# Designing a minibinder against a Eubacteriales NTF2 family protein

The binder covers a broad surface of its target, a nuclear transport factor 2 family protein from Eubacteriales. Target helices, strands and loops together present a largely hydrophobic patch with acidic side chains in and around it. The 67-residue minibinder lays two helices across this patch, with a loop at either end reaching further over the target. All structures and binding outcomes here are computed rather than measured.

Target sequence: MPEPEVIRVLKRHGNAMGSMDPDFIAADYAEDAVVLCNLVDKPAVGRAEIRDMIAEILKMNVINFSEDPDAPEEDKEVAQDIAAGEYALHIFENRGAGMKGIETYCVRNDKIVFESAVITIL

Starting binder sequence: MRRRRRINRRQYRALIRQVRRLIRNYRRSGSRSSKRSRREAAAAAFLFAQLHRYFYGDDPDYRYRYV

The predicted pose of the binder on its target:
């Protein structure tokens, strides 16, 4: 069976996140998409607001990307995706980063129309 | 072909280390003392949650359950 559209789009979106380009990342969202997250002060409603949210977040974190290239890094990551129709649930825990999270996505017509995330700092 | 990947694995690991440092400080010692520090930890955690998928989905051991 072919890979469900929701999984294919989420893989593409992961790849887009690696670009660190807010416009490229936001292009995965539908024009009227909604993003909710417990750590973000207000919902992002529409592609333009989602783009601006991503841009602001990337600005906050970009400064320290190259702090110590030689430091050892050990990621203990547990993650899974569960898909049903247009929906996917992503569950992850990364103890090295000190967080876990649950994300739900809805994908329709090759775009993310909805994303919610509950992220817990451990 | 133009390289699509802007962040490499070394930069991603540096981000993970930054996120870990910010969250640890927030969780155990400084989480209640500064609104700016709290927002920075939250932004870092959200960015990590979004970037985590970048390397997870291309893992050759990646599996999903379709129901």
């Amino acid at each position: 069976m072919p890979e469900p559209e929701v999984i294919r789009v989420l893989k593409r979106h992961g790849n887009a996140m690696g670009s660190m380009d807010p416009d490229f990342i936001a292009a995965d969202y539908a024009e009227d998409a909604v993003v909710l997250c417990n750590l973000v002060d207000k919902p992002a409603v529409g592609r333009a607001e989602i783009r601006d949210m991503i841009a602001e977040i990337l600005k906050m974190n970009v400064i320290n990307f190259s702090e110590d290239p030689d430091a050892p890094e050990e990621d203990k990551e547990v993650a899974q995706d569960i898909a049903a129709g247009e929906y996917a649930l992503h569950i992850f825990e990364n103890r090295g980063a000190g967080m876990k999270g649950i994300e739900t996505y809805c994908v329709r017509n090759d775009k993310i129309v909805f994303e919610s995330a509950v992220i817990t700092i451990l | 072909m133009r390289r699509r990947r802007r962040i490499n694995r070394r930069q991603y690991r540096a981000l993970i280390r930054q996120v870990r440092r910010l969250i640890r400080n927030y969780r155990r010692s400084g989480s209640r003392s500064s609104k700016r520090s709290r927002r920075e930890a939250a932004a870092a955690a959200f960015l990590f949650a979004q970037l985590h998928r970048y390397f997870y989905g291309d893992d050759p051991d990646y599996r999903y359950r379709y129901v």

Each step mutates the working design, the best binder so far, and is compared with it.

## 1. A42→V

The A42→V variant is predicted to keep the affinity of the working design. In the binder's second helix, alanine and valine both rest against target L39, so the extra bulk finds no new partner. A42 stays.

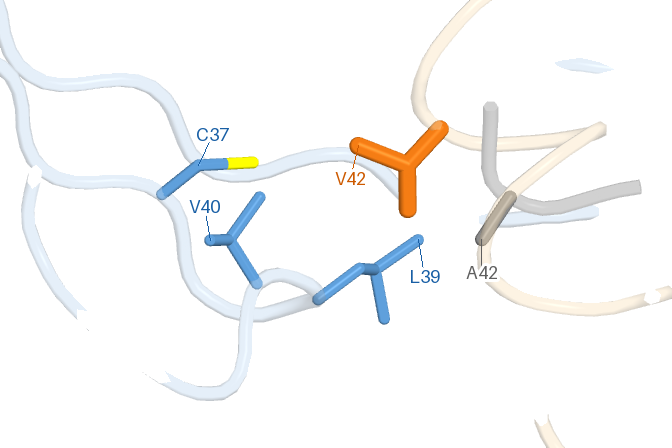
A42→V beside target C37, L39 and V40, with the old side chain gray, the new one orange and target residues blue. Here and below, any dashes link polar atoms that lie close in one sampled model; the description keeps to bonds found in a majority of the models.

## 2. R6→Y + Y56→V

With R6→Y + Y56→V, the result is a tighter predicted binder. In the N-terminal loop, Y6 keeps arginine's contacts with target G18 and S19, and also lies against and hydrogen bonds to target N15. In the second helix, V56 still touches target A79 but no longer reaches H90. This step cannot separate the two effects, and both mutations are carried forward.

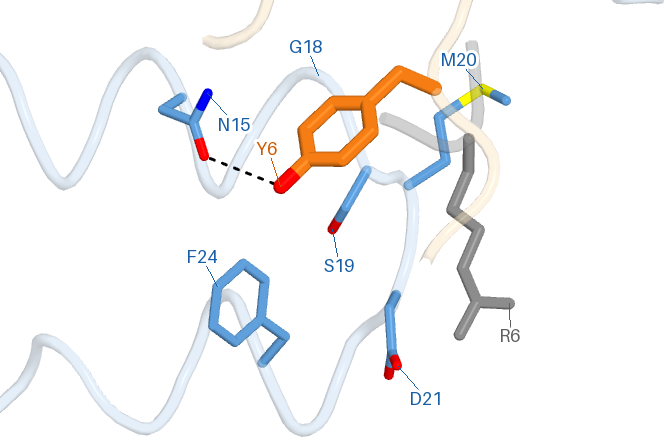
R6→Y near target N15, G18 and S19.

## 3. Y6→R + Q50→M

In silico, affinity declines with Y6→R + Q50→M. R6 hydrogen bonds to the backbone of target N15 but loses the ring's packing along N15, G18 and S19. In the second helix, M50 gives up glutamine's hydrogen bond to target E115, keeps M17 and reaches I54. Either change could be responsible, and the pair is dropped.

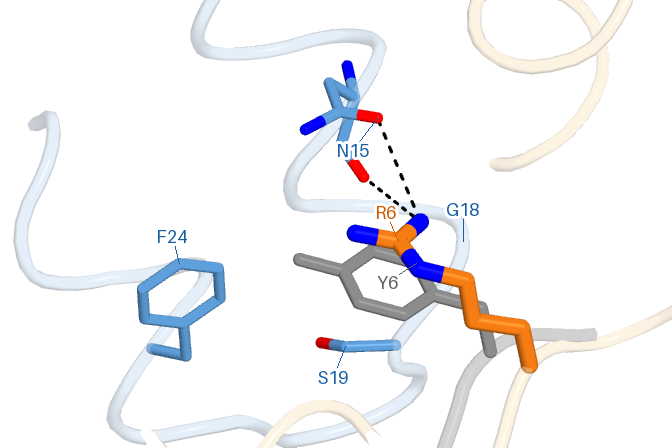
Y6→R near target N15, G18 and S19.

## 4. Q50→M

The Q50→M variant is expected to gain affinity. The hydrogen bond to target E115 goes again, and methionine settles against target M17 and I25. A flexible, nonpolar side chain probably suits these hydrophobic neighbors better than an amide does. M50 is kept, and its benefit alone points to Y6→R as the cause of the decline in step 3.

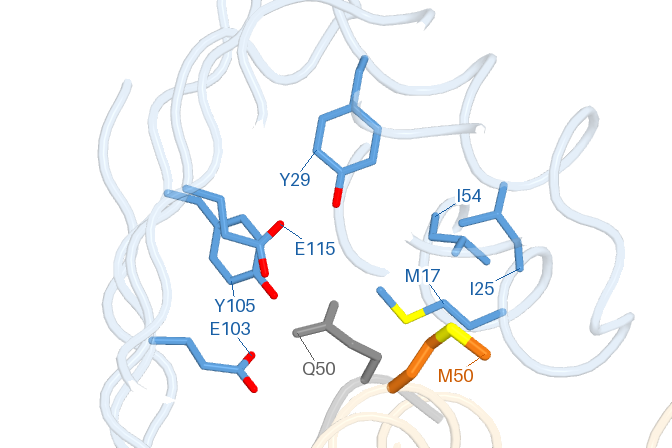
Q50→M among target M17, I25, I54 and E115.

## 5. E40→R

Evaluating E40→R gives a binder modelled as tighter than the working design. Both side chains touch target V62 from the second helix, so the local contacts do not explain the gain. Reversing the charge may suit this acidic target, and elsewhere binder R21 forms a salt bridge with target E67. R40 is carried forward.

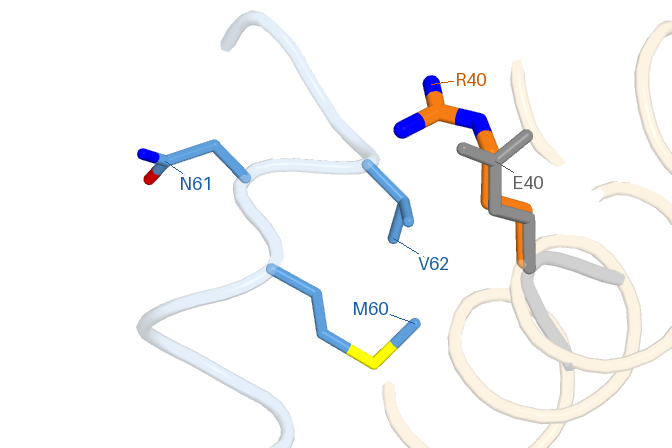
E40→R beside target M60, N61 and V62.

## 6. H52→D

Computed affinity falls sharply with H52→D. Like histidine, aspartate at this second-helix position hydrogen bonds to target H90 and touches F92, but it brings a negative charge close to target E77. Repulsion is the likely cost, and binder Y12 also loses its hydrogen bond to E77. H52 stays.

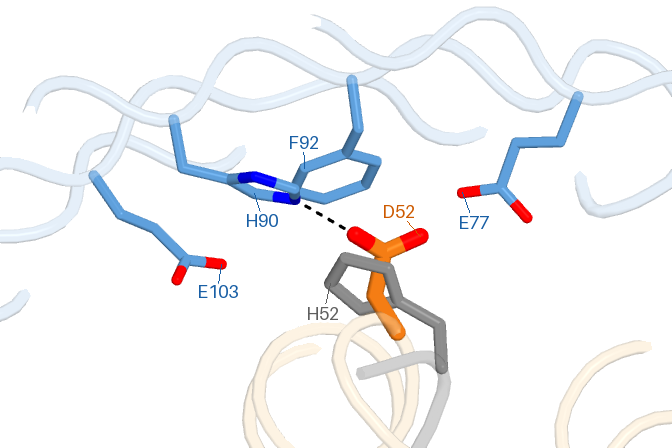
H52→D among target E77, H90, F92 and E103.

## 7. I7→K

The I7→K variant is predicted to lose affinity. Isoleucine in the N-terminal loop sits against target G18 and F65, with a backbone-to-backbone hydrogen bond to G18. Lysine makes no lasting contact, and binder R4 and Y6 lose contacts too, suggesting that the hydrophobic side chain anchors the loop. I7 is retained.

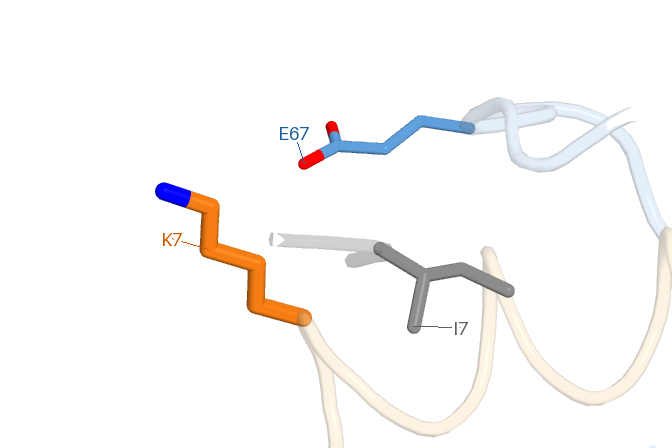
I7→K near target E67, with the old binder laid onto the new pose.

## 8. Q18→L

With Q18→L, the result is a much looser predicted binder. From the first helix, glutamine lies along target I63, N64 and E67, hydrogen bonding to E67 and to the backbone of N64. Leucine's side chain cannot form such bonds and loses hold of this target loop, which probably explains the drop. Q18 stays.

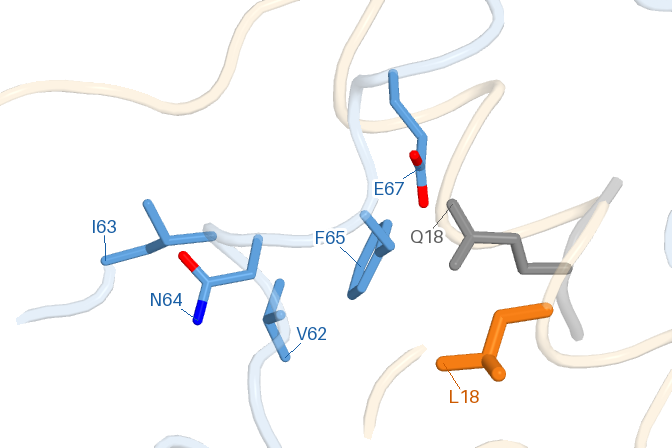
Q18→L beside target I63, N64 and E67.

## 9. V19→K

In silico, the V19→K variant's affinity declines. Valine in the first helix only grazes target I63, A97 and M99, while lysine contacts M99 and hydrogen bonds to the backbone of A97. The new bond may not repay the cost of placing a charge among nonpolar residues, and binder Q18 loses its hydrogen bond to target E67. V19 is retained.

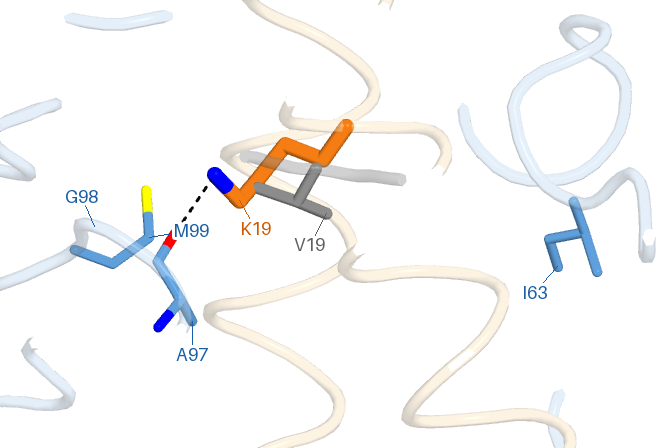
V19→K near target I63, A97 and M99.

## 10. A45→L + D58→N

The A45→L + D58→N variant is expected to gain affinity. Both sites are in the second helix. Alanine touches only target M99, whereas leucine spans L39 and M99, plausibly filling a hydrophobic gap. Binder position 58 has no persistent target contact before or after, though removing a negative charge could help. Neither mutation is tested alone, and both are carried forward.

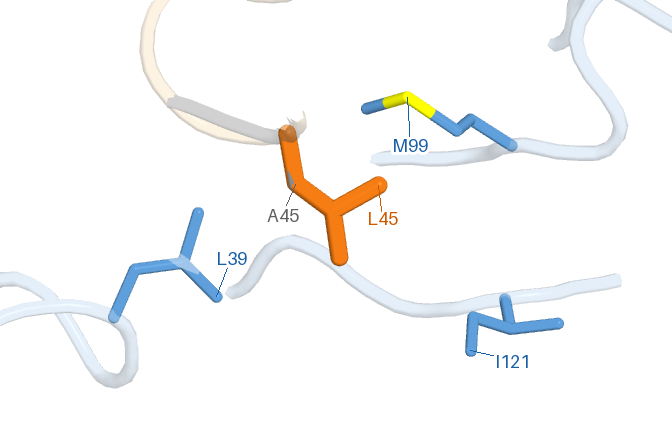
A45→L among target L39, M99 and I121.

## 11. H52→D

Evaluated on the updated working design, H52→D gives a binder modelled as far looser. Histidine here hydrogen bonds to target E77 and H90. Aspartate keeps the bond to H90 and the contact with F92, but sits close to both E77 and E103. As in step 6, like charges probably repel, and H52 stays.

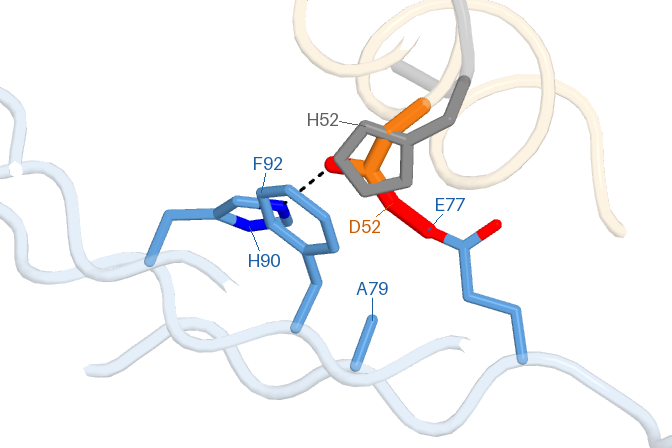
H52→D among target E77, A79, H90 and F92.

## 12. A42→P + A49→P

Computed affinity drops steeply with A42→P + A49→P. P42 loses alanine's contact with target L39, while P49 keeps target I119 and exchanges F92 for M99. Proline lacks the backbone NH needed for helical hydrogen bonding, so either mutation could distort the second helix. Both alanines remain.

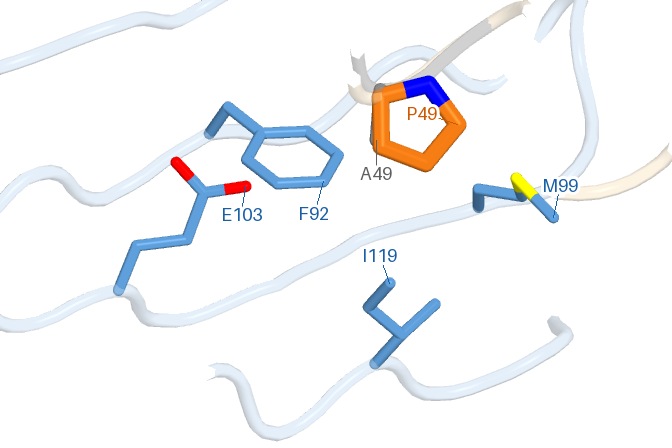
A49→P among target F92, M99 and I119.

## 13. R2→K + Y54→L

The R2→K + Y54→L variant is predicted to lose much affinity. Neither residue at binder position 2, in the N-terminal loop, engages the target. In the second helix, tyrosine covers target G14, N15 and G18, and leucine no longer reaches G18. Glycines leave a flat helix surface that suits a ring, making Y54→L the likelier cause, though it is not isolated. Neither mutation is kept.

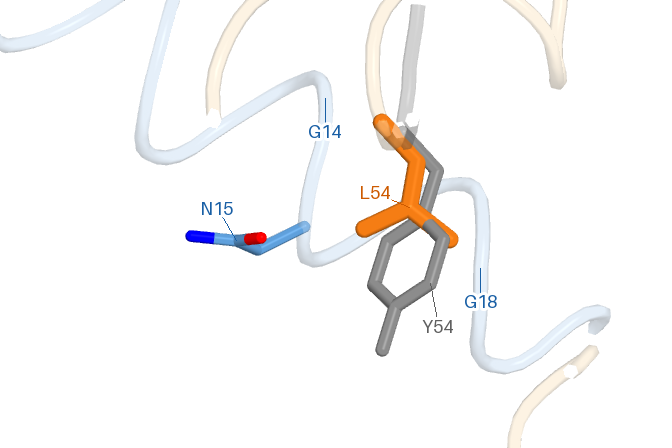
Y54→L against target G14, N15 and G18.

## 14. R5→K

With R5→K, the binder is predicted to be about as tight as the working design. Both side chains are positive and only brush target G18 and S19 from the N-terminal loop, so little changes at the interface. R5 stays.

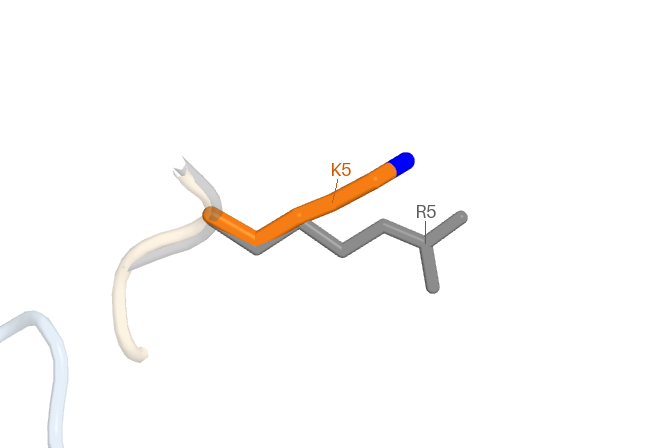
R5→K, with no target residue close enough to be drawn.

## 15. V56→Y

In silico, the V56→Y variant's affinity is on par with the working design. Valine touches only target A79. Tyrosine adds target Q80, D81 and H90 and a hydrogen bond to the D81 backbone, possibly offset by binder Q18 and R21 losing contacts with target E67. V56 stays, and the tie suggests that the gain in step 2 comes mainly from R6→Y.

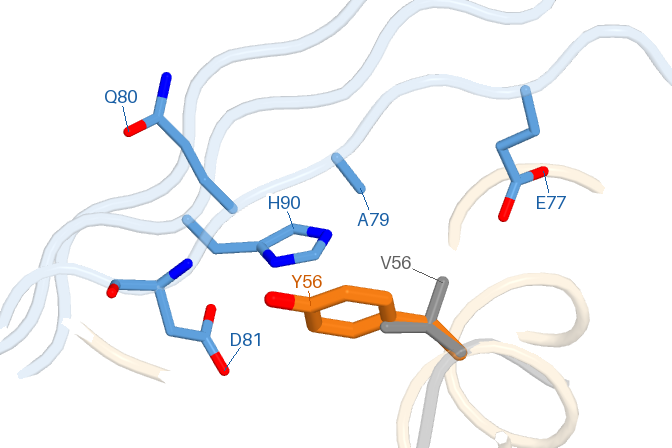
V56→Y near target A79, Q80, D81 and H90.

## 16. F48→L + M50→F

The F48→L + M50→F variant is expected to lose a great deal of affinity. In the second helix, F48 nestles among target F92, N94, A97 and M99, of which leucine reaches only M99. F50 keeps target M17 and I25 and adds I54, but its rigid ring may crowd the site. The loss could come from either mutation or both, and neither is kept.

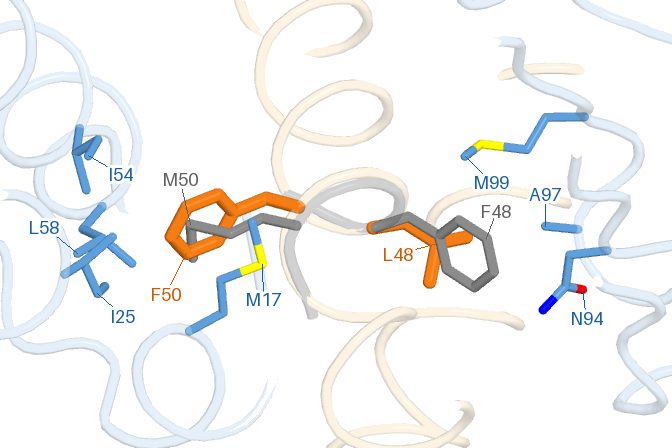
F48→L + M50→F near target M17, I25, I54, N94, A97 and M99.

## The final design and what the target wants

The best design overall comes from step 10 and carries R6→Y + E40→R + A45→L + Q50→M + Y56→V + D58→N. It is predicted to bind far better than the starting design, with a confidently modelled interface.

Final binder sequence: MRRRRYINRRQYRALIRQVRRLIRNYRRSGSRSSKRSRRRAAAALFLFAMLHRYFVGNDPDYRYRYV

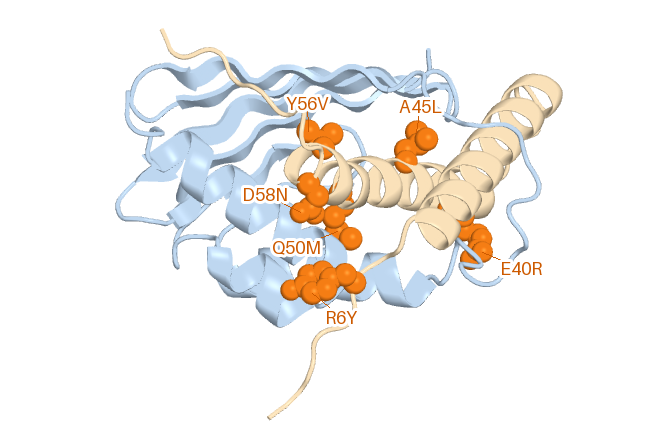
The final complex, with the target pale blue, the binder pale orange and side chains that differ from the start as orange spheres.

The predictions favor a largely hydrophobic second helix, with flexible M50 against target M17 and I25. Paired mutations also support, less directly, L45 between target L39 and M99, aromatic F48 by target F92, and aromatic Y54 over target G14 and G18. Binder F46 and the C-terminal backbone pairing with target D81 and A83 persist from the start but are untested.

Around this core, the predictions favor tyrosine at binder position 6 beside target N15, hydrophobic I7 against target G18, and nonpolar V19 near target A97 and M99. Hydrogen-bonding side chains are preferred at binder Q18, facing target N64 and E67, and at binder H52, facing target E77 and H90. Arginine does better than glutamate at position 40, while positions 5, 42 and 56 tolerate lysine, valine and tyrosine, respectively.

The models argue against a negative charge at binder position 52, leucine at 18, lysine at 7 or 19, and a pair of prolines in the second helix. Extra contacts alone do not ensure a predicted gain.